Scientist: The target is TonB from Odoribacteraceae, a protein that energizes transport across the outer membrane. Its site combines strands with neighboring loops, and the binder is a helical minibinder of 79 residues.

Target sequence: MSLFFLITLIFTFDQVHAIQKDKNIYSQEPYLYLNVDKLPRFKYKNMNVTDYLYSKMEWPNDLDGQFSMIVSFVVTKDGRVDNVKVEKSECDECNKEVIRVLMQMPGWKAGKVDNKNVDVKLYLPISFRLFDSSILPQ

Starting binder: MVRIDDIIDQAKKDIKYKKGTELNKAGESDDEKDKEIAANILRQAKHKKIEELRENIDDEEVIEKVDKEMEEFIEEILQ

Predicted structure:
């Protein structure tokens, strides 16, 4: 009895994976990261994504503390960032600036399925440390 | 020189740390949406680790075993 269930689950799992992969190839919607052979990569100087964001963001002046966000976005087959969405945010005042900087990121490499560039949706957790400049010595 | 079990153990620790530090801050107001987002982030981290292993290890059987062990662990911690 248990062996039959295991065999059925294995076949069902394999078929679902194949269907999802083929569906994304034939559909216009972005792939989920699980359905790609290679994820998009950010390659810009010696920076990770967080380093780039810190180097380009214009920070709110009146906030002090640690803030977290989760964003989603599409890396297109051409290596551009598109469809940026803030999924969760502890800093609503930061949202527009994070979106602006993410949309401008250079150096993304497209993800791949069967050695072809494809659009890929990613989720990115981001943390910021902000300082209220009105309380800092001049 | 590096044992496969050490690779798997370190990868599991990295996944658990990422869940505990970056994802618990997602809040409690939408548990099913939060689980979906957490699942995507953890599986992105796994996929990236597997790609890095493929660049450094030529043994596909080792890589497939690490992938399977990490996926089972992610399913366990997401319940």
């Amino acid at each position: 009895m248990s062996l039959f269930f295991l065999i059925t689950l294995i076949f069902t799992f394999d078929q679902v994976h194949a269907i999802q992969k083929d569906k994304n190839i034939y559909s216009q919607e972005p792939y989920l990261y699980l359905n790609v052979d290679k994820l998009p990569r950010f390659k810009y100087k010696n920076m990770n994504v967080t380093d780039y964001l810190y180097s380009k963001m214009e920070w709110p002046n009146d906030l002090d503390g640690q803030f977290s966000m989760i964003v989603s976005f599409v890396v297109t087959k051409d290596g551009r960032v598109d469809n940026v969405k803030v999924e969760k945010s502890e800093c609503d005042e930061c949202n527009k600036e994070v979106i602006r900087v993410l949309m401008q990121m250079p150096g993304w490499k497209a993800g791949k399925v069967d050695n072809k560039n494809v659009d890929v949706k990613l989720y990115l957790p981001i943390s910021f440390r902000l300082f209220d400049s009105s309380i800092l010595p001049q | 020189m590096v044992r496969i079990d050490d690779i798997i153990d370190q990868a599991k620790k990295d996944i658990k740390y990422k869940k505990g530090t970056e994802l618990n801050k997602a809040g409690e107001s939408d548990d099913e949406k939060d689980k979906e987002i957490a699942a995507n982030i953890l599986r992105q981290a796994k996929h990236k680790k597997i790609e890095e292993l493929r660049e450094n290890i030529d043994d596909e059987e080792v890589i497939e075993k690490v992938d399977k062990e990490m996926e089972e662990f992610i399913e366990e911690i997401l319940q």

Colleague: Every structure and binding effect here is computed, with nothing measured. Binder helix 2 lies across the target's I70, Y123 and P125 and reaches the loop residues from Y33 to R41. Each candidate builds on the reference, the best design so far, and is compared with it.

Scientist: What about N40→W + H47→L in helix 2? N40 rests against the target's Y33 and Y123, while H47 hydrogen-bonds to its V36 backbone and touches K38 and L39.

Colleague: That candidate is much less likely to bind, by the model. No reliable pose emerges. Losing polar groups may matter, but neither edit is isolated.

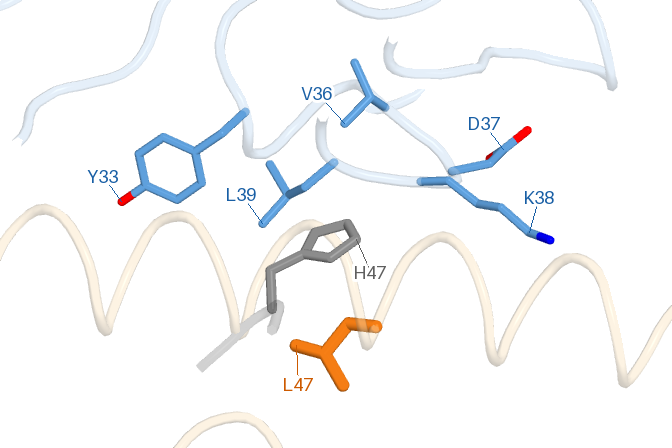
H47→L overlaid on the earlier pose near target V36, K38 and L39, with the old side chain gray, the new orange and target residues blue. The close-ups each come from a single predicted structure, whose polar contacts are dashed; the text follows the consensus of the predictions, so the two can differ.

Scientist: And E51→Q? This helix 2 glutamate touches target K38, hydrogen-bonds to the L39 backbone and forms a salt bridge with R41.

Colleague: The model makes binding less likely and cannot place the binder confidently. Glutamine removes the charge, which plausibly helps at this basic patch.

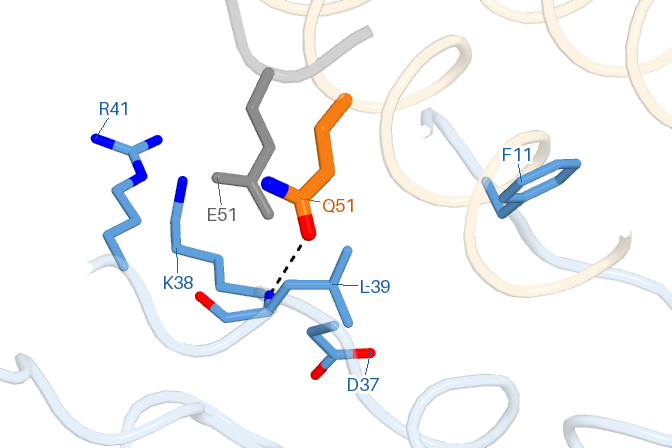
E51→Q beside target K38, L39 and R41.

Scientist: D34→P + H47→R? In helix 2, D34 pairs with target K88, and H47 holds the V36 backbone.

Colleague: Binding is predicted to be far less likely. The pose is uncertain, so I can only suggest that proline disturbs the helix or arginine fits the loop poorly.

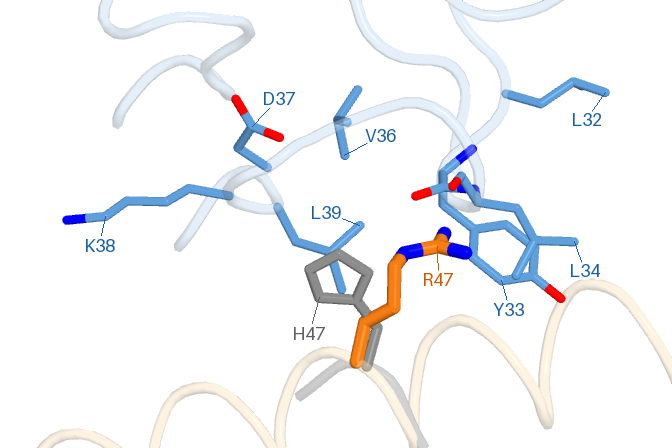
H47→R overlaid on the earlier pose near target L34, V36 and K38.

Scientist: I41→V trims a helix 2 side chain lying against target I70, Y123 and P125. What happens?

Colleague: This candidate is much more likely to bind, by the model, and becomes the reference. V41 keeps Y123 and P125. Binder K25 gains a salt bridge to target E90, N40 hydrogen-bonds to Y123, and H47 trades K38 for L34. The smaller residue probably lets the helix settle better.

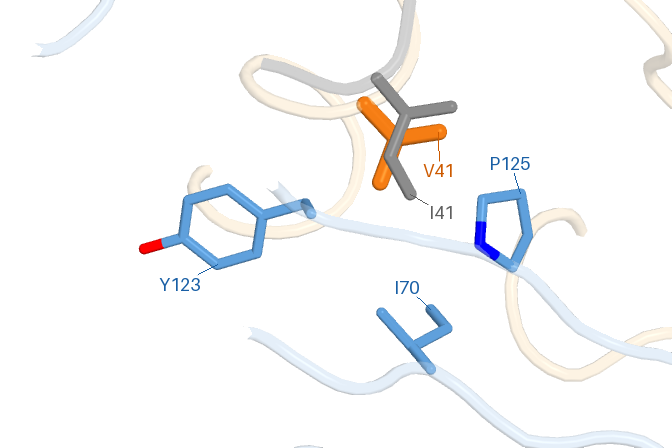
I41→V with target I70, Y123 and P125.

Scientist: Consider E22→G + K25→V + V41→I + K48→D. E22, in helix 1, contacts target S68, M69, I70, K88 and E90, its backbone hydrogen-bonding to S68. Loop residue K25 pairs with E90, V41 meets Y123 and P125, and K48 in helix 2 grazes L39.

Colleague: The model finds it far less likely to bind. The pose shifts: G22 only brushes target I70, V25 meets K88, I41 regains I70, and D48 pairs with R41. N40's bond to Y123 disappears. Restoring isoleucine may contribute, though the edits are confounded.

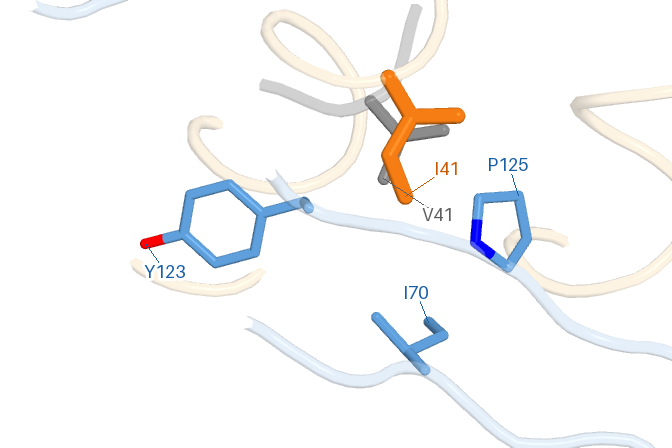
V41→I with target I70, Y123 and P125.

Scientist: What of E22→L alone? Among its contacts, that glutamate sits near the like charge of target E90.

Colleague: Predicted binding becomes much less likely. Leucine touches only target I70, and binder K25 loses its salt bridge. Glutamate's contacts may outweigh any repulsion.

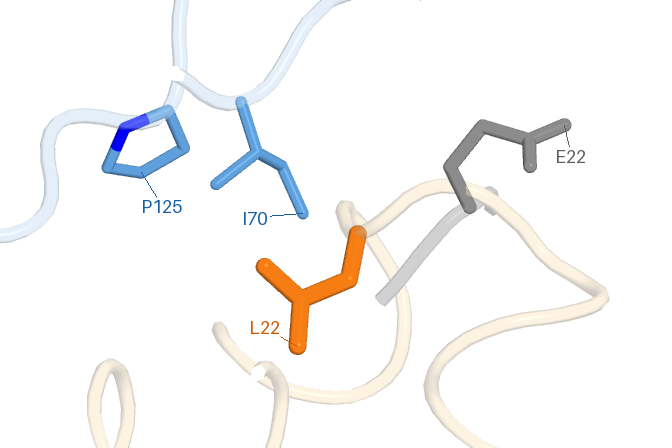
E22→L near target I70 and P125, with the old binder overlaid on the new pose.

Scientist: E55→F, in helix 2, where glutamate hardly reaches target K38?

Colleague: It is less likely to bind, by the model. Phenylalanine finds no lasting partner, so it may simply leave a greasy ring exposed near a basic patch.

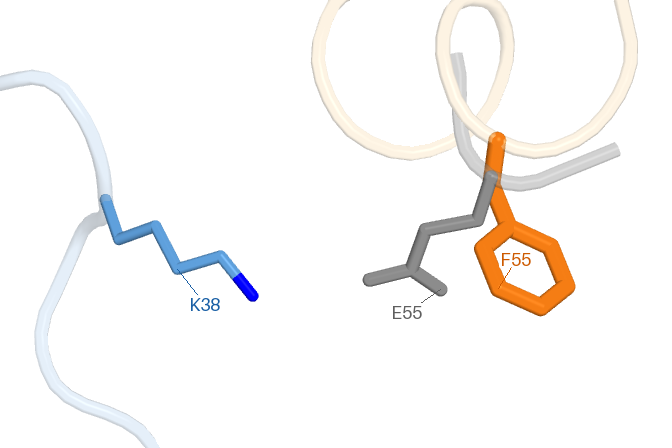
E55→F with target K38.

Scientist: T21→I + E22→L? In helix 1, T21 skims target S68 and S127, beside E22's contacts around I70.

Colleague: The model rates binding less likely. I21 makes no stable contact, and L22 again meets only target I70. The leucine probably contributes, given its effect alone.

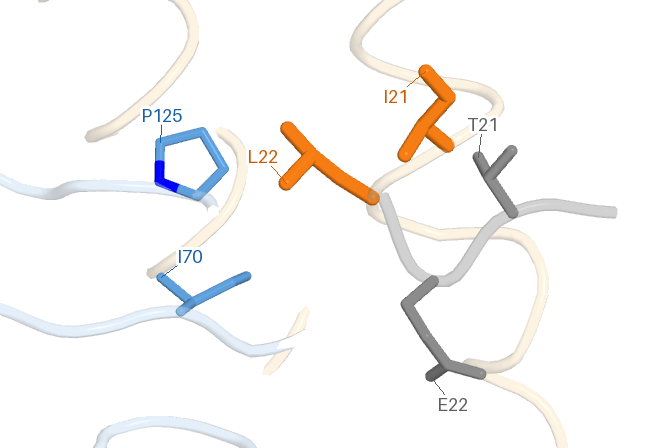
T21→I + E22→L near target I70 and P125, with the old binder overlaid on the new pose.

Scientist: And E22→F, putting a ring where glutamate lies between target S68 and E90?

Colleague: Much less likely to bind, the model says. F22 reaches target S68, P125, I126 and S127, and helix 2 gains contacts too. These apparently cannot replace what glutamate offers.

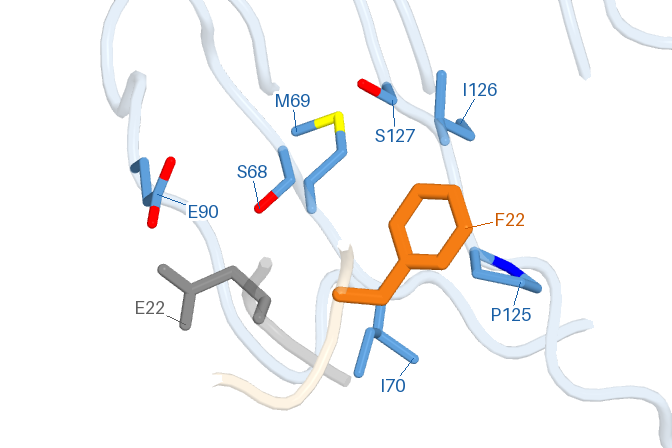
E22→F with target S68, P125, I126 and S127.

Scientist: How about E22→Y + K25→N + I37→N + E51→Y? E22 and K25 adjoin target E90, I37 in helix 2 covers I70 and Y123, and E51 holds K38 and L39.

Colleague: By the model, binding is far less likely, and there is no dependable pose. Edits at 22 and 51 already lose individually, and asparagine may suit the hydrophobic patch poorly.

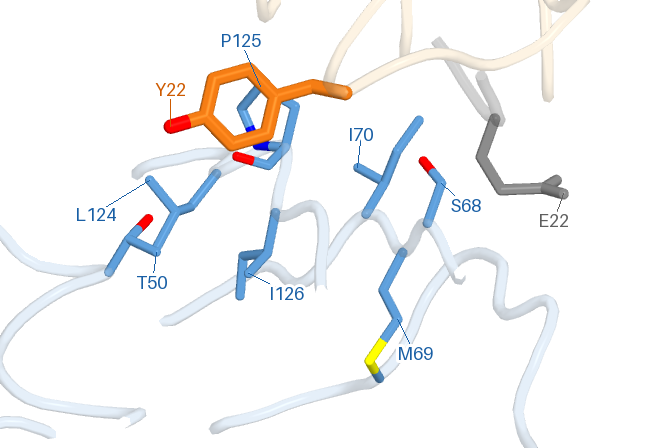
E22→Y overlaid on the earlier pose near target S68, I70 and P125.

Scientist: D6→E + I37→L + A39→G + R54→E? I37 touches target I70 and Y123. D6 in helix 1 lacks stable target contacts, as do A39 and R54 in helix 2.

Colleague: This one is predicted more likely to bind, and all four edits enter the reference. L37 keeps both contacts and adds target E87 and K88, while the others remain unengaged. Leucine's reach is a plausible cause, but it is not isolated.

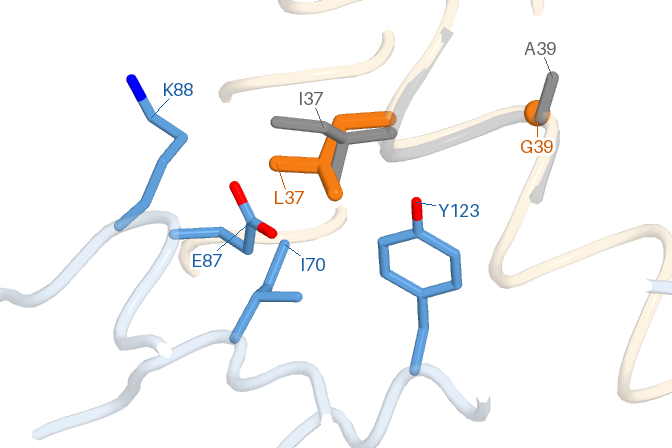
I37→L + A39→G with target I70, E87, K88 and Y123.

Scientist: A26→I + I77→L? Loop residue A26 just brushes target K88, and I77 in helix 3 has no regular target partner.

Colleague: The model makes it more likely to bind, so it becomes the reference. I26 nestles against target S68, M69, I70 and K88, while L77 stays unengaged. Binder E22 leaves S68 and M69 for P125, V41 gains I70, and K48 gains L39. I suspect I26's hydrophobic packing, though L77 could contribute.

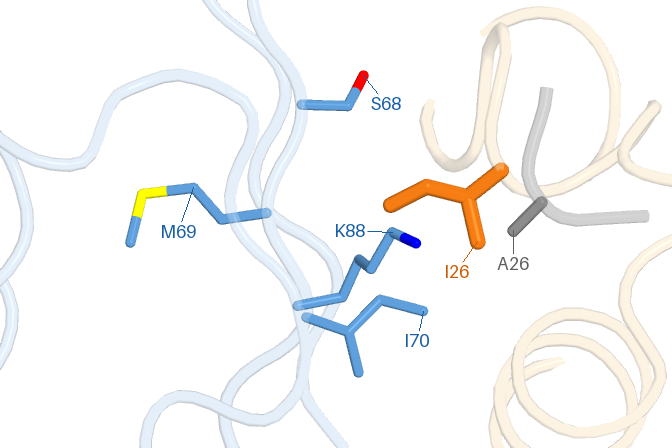
A26→I near target S68, M69, I70 and K88, with the old binder overlaid on the new pose.

Scientist: Then E22→L + K48→E? E22 now rests on target P125, while K48 touches L39 and hydrogen-bonds to the P40 backbone.

Colleague: Binding is less likely in the prediction. E48 keeps target L39 but loses the hydrogen bond. L22 meets S68, M69, I70, K88 and E90, and binder I26 loses S68. Either edit could be costly.

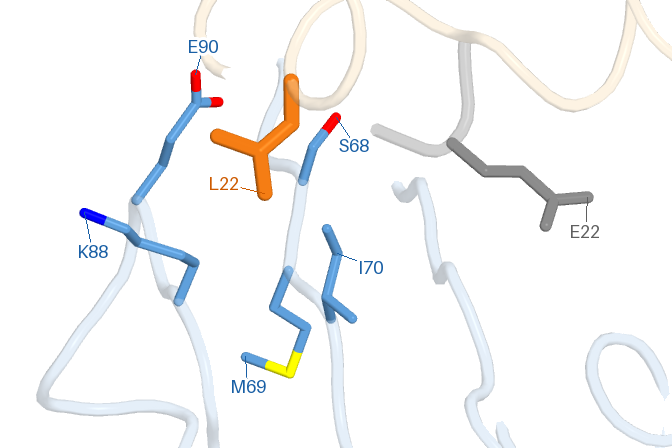
E22→L near target S68, I70 and E90, with the old binder overlaid on the new pose.

Scientist: And E22→L by itself, starting from that contact with target P125?

Colleague: Also less likely to bind, by the model. Leucine occupies the same patch, while binder I26 loses target S68, L23 loses I70, and D34 stops packing against K88. Here it seems to compete with its neighbors.

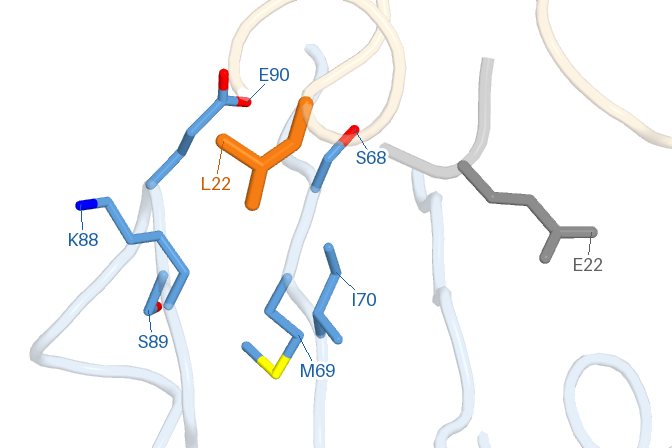
E22→L near target M69, I70 and K88, with the old binder overlaid on the new pose.

Scientist: K18→P + I26→L + V41→A + E51→D? K18 in helix 1 grazes target P125, I26 covers S68 through I70 and K88, V41 meets I70, Y123 and P125, and E51 holds K38 and L39.

Colleague: The model judges binding much less likely. In a shifted pose, P18 disengages, L26 keeps only target I70 and K88, A41 scarcely reaches Y123 and P125, and D51 retains just the L39 bond. Thinner packing is a likely reason.

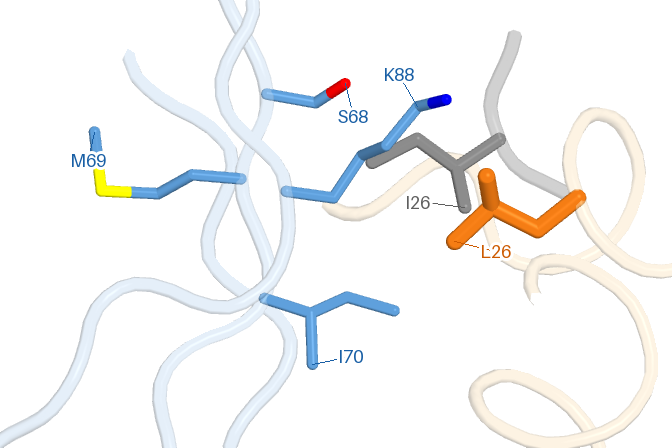
I26→L with target S68, M69, I70 and K88.

Scientist: E22→F + K25→V + I26→K + L37→I? E22 touches target P125, K25 touches E90, I26 covers the I70 patch, and L37 meets E87 and Y123.

Colleague: That candidate is far less likely to bind, by the model. The binder moves, leaving V25 and K26 without lasting contacts. F22 meets target I70 and K88, and I37 meets I70 and E87. Losing I26's packing may matter, but no edit is isolated.

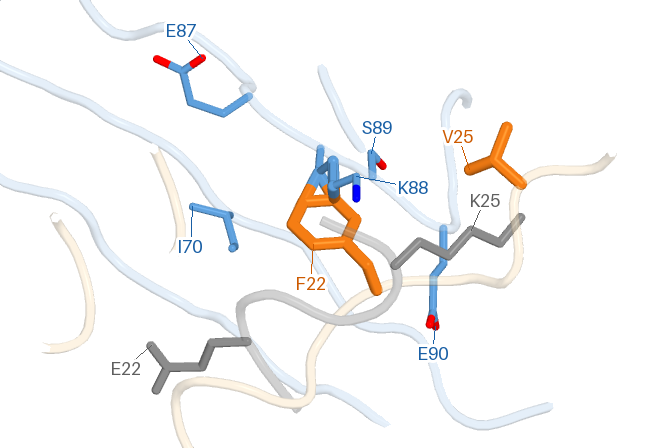
E22→F + K25→V near target I70, K88 and E90, with the old binder overlaid on the new pose.

Scientist: Which design is best overall?

Colleague: The one carrying D6→E + A26→I + I37→L + A39→G + I41→V + R54→E + I77→L. It is predicted far more likely to bind than the start, with a confidently modelled interface.

Final binder: MVRIDEIIDQAKKDIKYKKGTELNKIGESDDEKDKELAGNVLRQAKHKKIEELEENIDDEEVIEKVDKEMEEFIEELLQ

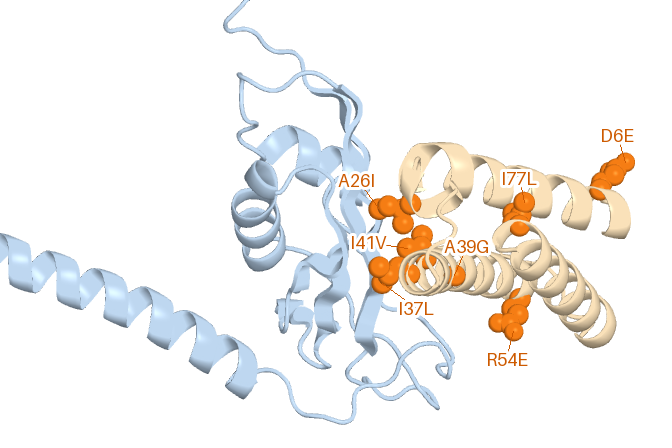
The final complex, with the target pale blue, the binder pale orange and side chains differing from the start as orange spheres.

Scientist: So what does this target want?

Colleague: The predictions favor closely fitted aliphatic side chains around its I70, Y123 and P125. Valine at binder position 41 has the clearest support, while isoleucine at 26 and leucine at 37 are supported only in combinations.

Around them, the favored design is polar. Binder N40 hydrogen-bonds to target Y33 and Y123, and D34 pairs with K88. Binder Q44, H47, K48 and E51 all hydrogen-bond to the target's backbone.

The predictions also favor keeping glutamate at binder positions 22, 51 and 55. They argue against leucine or phenylalanine at 22, even when new contacts appear, and against an aromatic ring at 55 with nothing to rest on.